The target is 8-oxo-dGTP diphosphatase from Actinomycetes.

Target sequence: MRTERVSGNGQDRREPRVVVGAAIIMDGRVLACARSAPPEVAGRWEFPGGKVEPGEIETDALVRECAEELGVRVEIGARLGRDVRMAHGRSVLRVYLARLLHGDEPKALEHSELRWLSAAELDTVPWLPADVPIVAALRPLLASA

Starting binder: GLTKEQMKKMTKIFKRYLEFGDLVRKGEVTEEHRKDHKKIMAFMVEHAEEFQEYLELVAKANQ

Backbone model:
């Protein structure tokens, strides 16, 4: 009788690592954050966030990153835009709408500068290329608010 | 892969993007610079997959 083997090799697919970002909205403006490091991206602008840790829920990762980077508590809302494949091919950027809790005020704890941008101001800073499609998705939402 | 023509175009776009970043850092952005950057961002959205491939090639070349 031939022995049947269950396929255990279905794990050869590679899931991209998720980087989460927060589009924090207040008073019709979004918080944009200037990178301070590493040197090749210093002075480029992004949505705050970071890598999702192994076993971590994406929205928990985003709450953690906002506390670490900005010293604020956030409520995470709906997805903004689609997943964006990042340079190096190993990560996707996933951005969520977010809002500050309890009147918290962001501080530049890891970034070189923070700026609240209206829809008309979104093209006044050099967004990291991976963020640009998300900025495009954001513009009509800010303009209609 | 990217064609030779695509590589040339994206190199020019990326250079203008970097130059805009330098102008922002120096506080020297004019209205003409902002209009140009809006076109650069529109290009990045329209050609997002190709531009992502371009950036991967540039990053690999700098290793």
């Amino acid at each position: 009788m031939r022995t049947e083997r269950v396929s255990g090799n279905g794990q050869d697919r590679r899931e991209p690592r998720v980087v989460v970002g927060a589009a924090i909205i207040m008073d019709g403006r979004v918080l944009a954050c200037a990178r301070s490091a590493p040197p090749e991206v210093a002075g480029r602008w992004e949505f705050p966030g970071g890598k999702v840790e192994p076993g971590e829920i994406e929205t928990d990762a985003l709450v953690r990153e906002c506390a670490e980077e900005l010293g604020v508590r956030v409520e995470i809302g709906a997805r903004l835009g689609r997943d964006v494949r990042m340079a190096h091919g190993r990560s996707v950027l996933r951005v969520y709408l977010a809002r500050l809790l309890h009147g918290d005020e962001p501080k530049a704890l890891e970034h070189s500068e923070l700026r609240w941008l209206s829809a008309a101001e979104l093209d006044t800073v050099p967004w990291l290329p991976a963020d640009v499609p998300i900025v495009a998705a954001l513009r009509p939402l800010l303009a209609s608010a | 892969g990217l064609t030779k023509e695509q590589m040339k175009k994206m190199t020019k776009i990326f250079k203008r993007y970097l130059e805009f970043g330098d102008l922002v850092r120096k506080g020297e952005v004019t209205e003409e610079h902002r209009k140009d950057h809006k076109k650069i961002m529109a290009f990045m959205v329209e050609h997002a997959e190709e531009f992502q491939e371009y950036l991967e090639l540039v990053a690999k070349a700098n290793q």

Every structure and binding effect described here was computed, not measured.

## Tyr17 and Arg25

The first mutant put tryptophan in place of the binder's Tyr17 and tyrosine in place of its Arg25, for a large predicted loss. Tyr17 had rested against the target's Arg44, Pro126, Trp127 and Pro129 and hydrogen-bonded to the Trp127 backbone, while Arg25 only grazed the target's Ala42. The mutant could not be placed reliably, leaving the cause open.

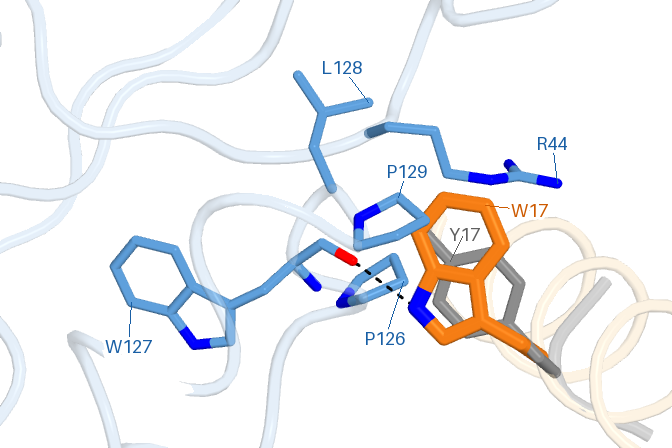
Tryptophan in place of Tyr17 near the target's Arg44, Trp127 and Pro129, with the old side chain gray, the new one orange and the target blue. These views use one predicted model apiece and draw its polar contacts as dashes; some don't hold up in repeat predictions, and the text doesn't count them.

## Gly21 and Gln52

Threonine in place of Gly21, with glutamate in place of Gln52, ranked far worse. Both original residues had only skimmed the target, and no dependable complex emerged. Crowding where glycine had faced the target's Arg44 and Pro126 was one possibility.

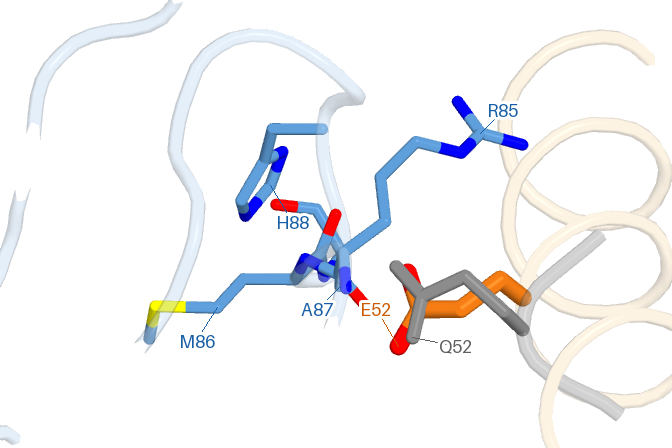
Glutamate in place of Gln52 near the target's Arg85 and Ala87.

## Glu56

Methionine in place of Glu56 was predicted to diminish binding sharply. The glutamate had formed a salt bridge with the target's Arg85 and a hydrogen bond to its Gly89 backbone. Methionine could supply neither, but without a trustworthy model the cause stayed uncertain.

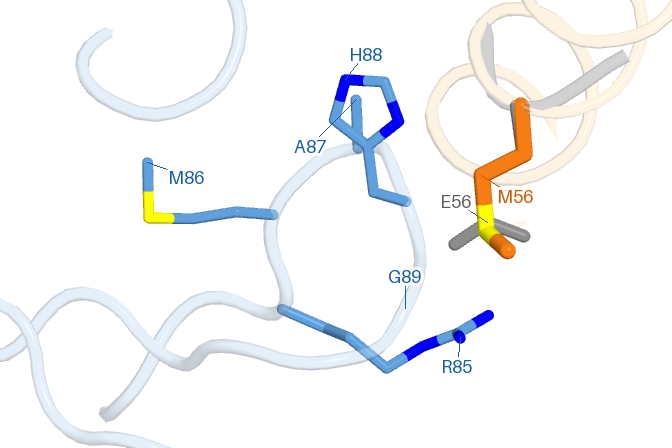
Methionine in place of Glu56 beside the target's Arg85 and Gly89.

## Phe14

Tyrosine in place of Phe14 brought a large predicted gain and became the current lead. Phenylalanine had made no consistent contact, whereas tyrosine settled against the target's Pro129. Aromatic rings pair well with proline, though why an added hydroxyl helped so much was unclear.

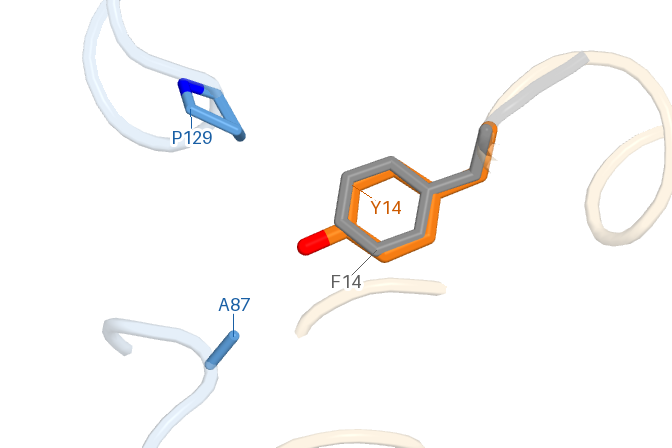
Tyrosine in place of Phe14 near the target's Ala87 and Pro129.

## Met44 and Ala48

With glutamate in place of Met44 and asparagine in place of Ala48, the mutant ranked far below the current lead. Glu44 still touched the target's Val132, and Asn48 hydrogen-bonded to its Pro129 backbone, but the binder shifted and Tyr14 lost that proline. Polar groups probably suited this greasy patch poorly.

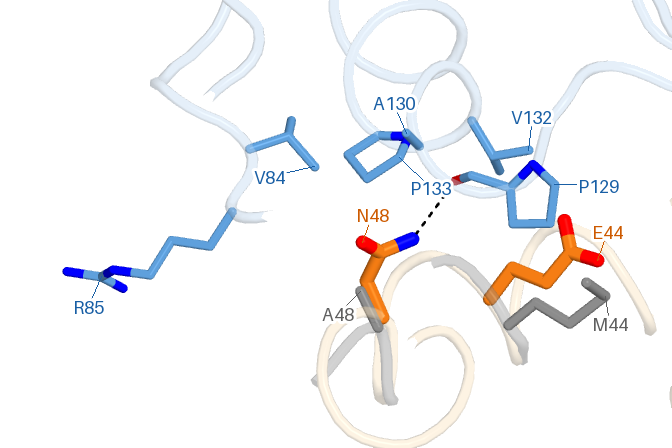
Glutamate in place of Met44 and asparagine in place of Ala48, near the target's Pro129, Val132 and Pro133.

## Gly21

Proline in place of Gly21 was predicted to be harmful. Glycine had brushed the target's Arg44, while proline lay against its Thr124, Val125 and Pro126 in a different binding arrangement. As with threonine, a larger residue may not have fitted, and proline also strains helices.

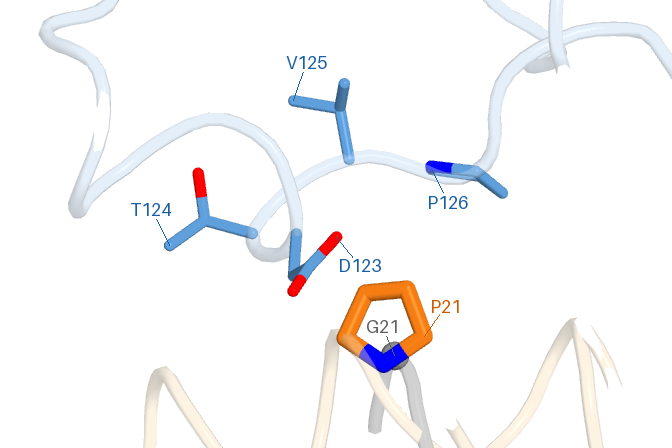
Proline in place of Gly21 beside the target's Thr124, Val125 and Pro126.

## Tyr17

Serine in place of Tyr17 was predicted to be harmless, though no improvement. It gave up the ring's contacts with the target's Trp127, Pro129 and Val132 but hydrogen-bonded to its Arg44. New contacts from the binder's Arg25 and Met41, to the target's Pro39 and Pro126 respectively, may have compensated. Tyrosine stayed.

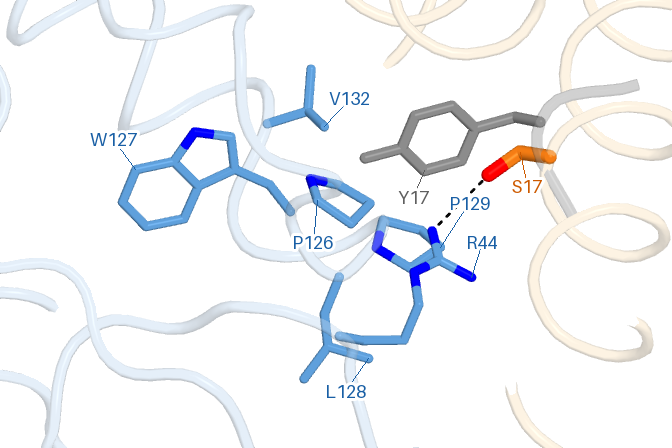
Serine in place of Tyr17 near the target's Arg44, Trp127 and Pro129.

## Phe51 and Gln52

Leucine in place of Phe51 and glutamate in place of Gln52 were together predicted to boost binding, and both were carried forward. Leucine kept the target's Val132 and Pro133 but released Pro129. In the current lead, Gln52 had hydrogen-bonded to the target's Arg82, and glutamate made this a salt bridge. That pairing plausibly helped, although the same edit had appeared in a losing pair on the starting binder.

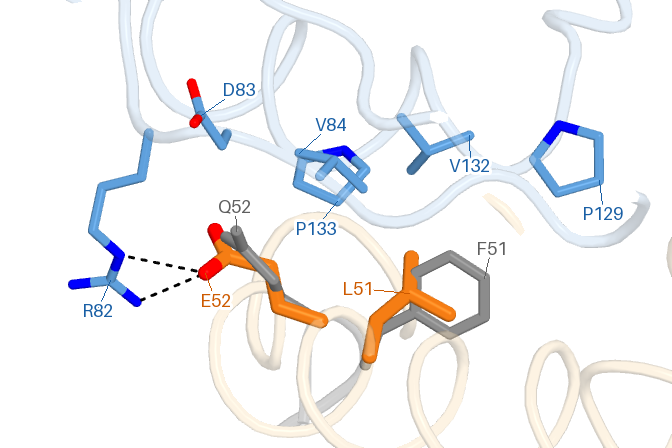
Leucine in place of Phe51 and glutamate in place of Gln52, near the target's Arg82, Val132 and Pro133.

## Arg25 and Ala48

A mutant with valine in place of both Arg25 and Ala48 ranked better and became the current lead. Val25 traded a hydrogen bond to the target's Glu40 backbone for contact with its Gly43. Val48 kept the target's Pro133 and also reached Ala136. A little extra nonpolar bulk seemed to suit that surface, but either valine could have driven the gain.

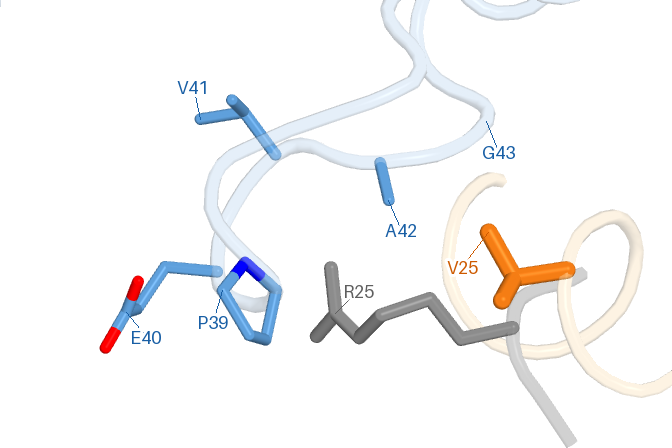
Valine in place of Arg25 near the target's Glu40 and Gly43.

## Met41 and Leu51

Arginine in place of Met41, with phenylalanine in place of Leu51, produced a large predicted loss. Arg41 formed a salt bridge with the target's Asp123, but abandoned its Val132 and came close to its like-charged Arg139. Phe51 regained the target's Pro129. Since earlier leads had carried phenylalanine, arginine was the likelier culprit.

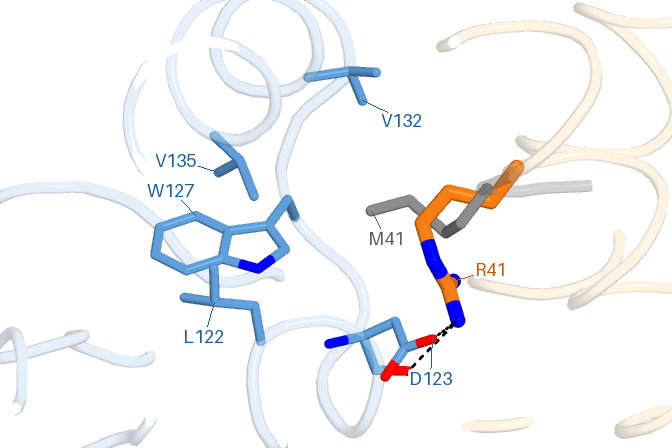
Arginine in place of Met41 near the target's Asp123 and Val132.

## Glu56 revisited

Alanine in place of Glu56 left predicted binding about the same and was not kept. Alanine still touched the target's Arg85, without the salt bridge. That charge pair therefore looked dispensable in the current lead, so missing charge alone might not explain methionine's earlier result.

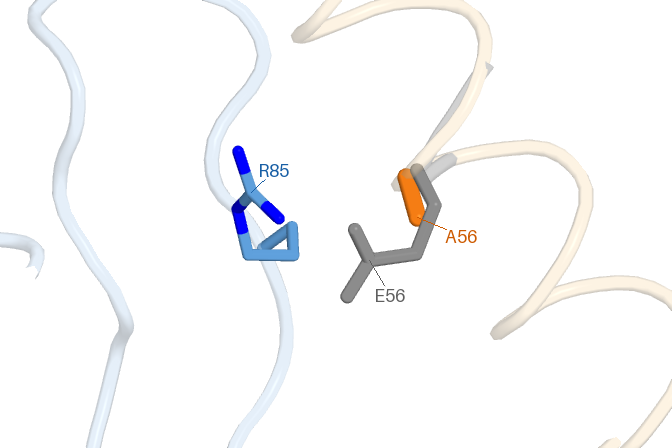
Alanine in place of Glu56 beside the target's Arg85.

## Tyr17 and Val45

Phenylalanine in place of Tyr17 and proline in place of Val45 ranked far worse. Phe17 lacked the hydrogen bond to the target's Trp127 backbone, Pro45 touched the target's Pro133 instead of Ala136, and the binder slid. Serine had done without that hydrogen bond, so suspicion fell more on proline distorting the second helix.

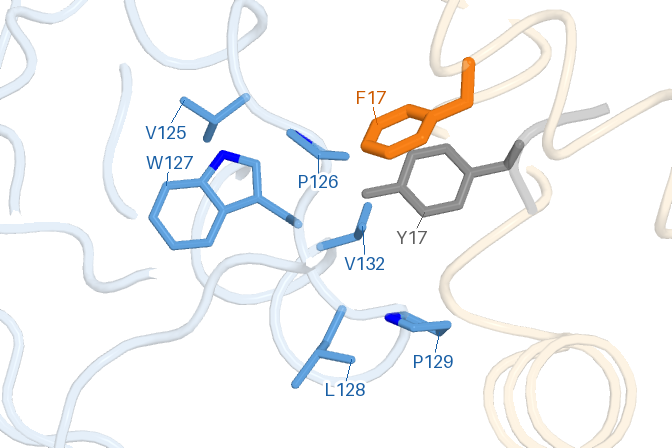
Phenylalanine in place of Tyr17 near the target's Pro126, Trp127 and Val132.

## Val58

Proline in place of Val58 was predicted to be very harmful. Valine had leaned on the target's Ala87, whereas proline scarcely reached its His88. Nearby, the binder's Ala59 lost the target's Arg85, and Asn62 lost its hydrogen bonds. Proline cannot donate a backbone hydrogen bond and probably disturbed the end of the third helix.

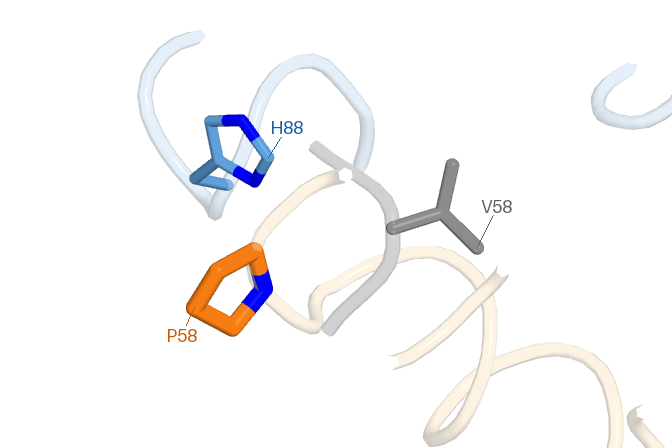
Proline in place of Val58 near the target's His88.

## Val25 and Asn62

Alanine in place of Val25, with glutamine in place of Asn62, made little predicted difference and was set aside. Ala25 no longer met the target's Gly43, and Gln62 lost the hydrogen bonds to its Ala87 backbone and His88. These peripheral contacts apparently contributed little.

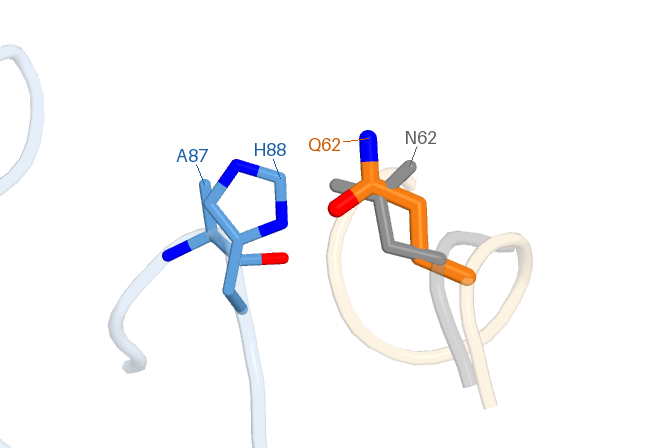
Glutamine in place of Asn62 near the target's Ala87 and His88.

## Tyr14 and Val48

Tryptophan in place of both Tyr14 and Val48 was predicted to diminish binding greatly. Trp14 kept the target's Pro129, but Trp48 left its Pro133 and Ala136 for Val84, Pro129 and Ala130. The binder moved, breaking the salt bridge between its Asp22 and the target's Arg44. The rings were probably too bulky for the previous fit.

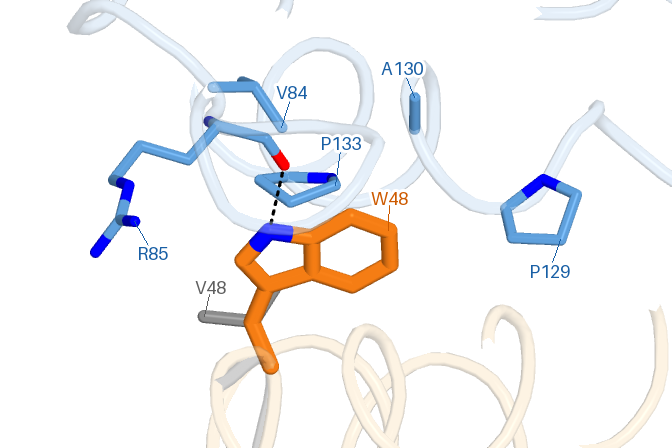
Tryptophan in place of Val48 near the target's Val84, Pro129 and Pro133.

## Tyr14 and Glu49

Leucine in place of Tyr14 and of Glu49 gave a predicted loss. Leu14 hardly reached the target's Pro129, while binder position 49 stayed at the fringe of the target's Arg82. Losing the tyrosine's contact seemed the likelier cause, though the edits were not separated.

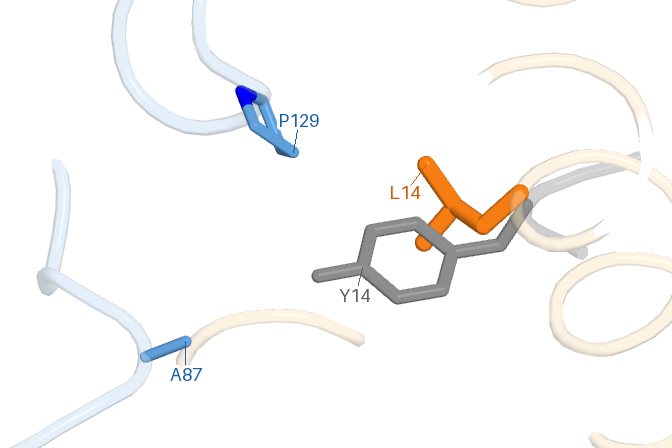
Leucine in place of Tyr14 near the target's Ala87 and Pro129.

## Phe20 and Glu49

Alanine in place of Phe20, with glutamine in place of Glu49, ranked far worse. Phe20 had covered the target's Pro126, alanine made no lasting contact, and the binder docked differently. Position 49 remained marginal, suggesting that the ring had helped hold the binder in place.

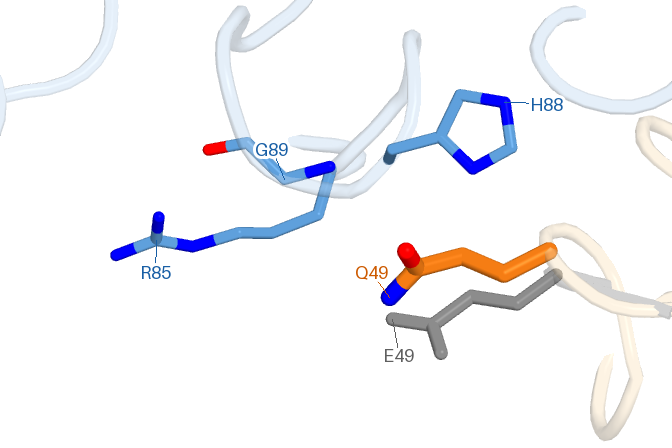
Glutamine in place of Glu49 near the target's Arg85, His88 and Gly89.

## What the target wants

The best design carried Tyr14, Val25, Val48, Leu51 and Glu52. It ranked far better than the start, with a confidently predicted interface.

Final binder: GLTKEQMKKMTKIYKRYLEFGDLVVKGEVTEEHRKDHKKIMAFMVEHVEELEEYLELVAKANQ

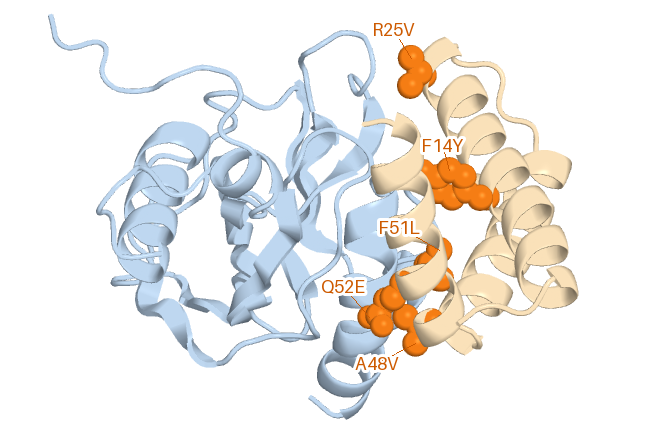
The final complex, with the target pale blue, the binder pale orange and the changed side chains as orange spheres.

The predictions favored nonpolar cover for the target's proline-rich surface. The clearest gain was the binder's Tyr14 against the target's Pro129, complemented by Phe20 against Pro126. Moderate nonpolar side chains suited the target's Val132, Pro133 and Ala136: methionine at binder positions 41 and 44, valine at 45 and 48, and leucine at 51.

At the edges, the favored design paired its Glu52 and Asp22 with the target's Arg82 and Arg44, respectively. Binder positions 17, 25, 56 and 62 tolerated selected changes.

The predictions argued for keeping Gly21 and against proline within the binder's helices. Largely on the evidence of paired edits, they also disfavored tryptophan at binder positions 14, 17 and 48, and charged or polar side chains at 41, 44 and 48.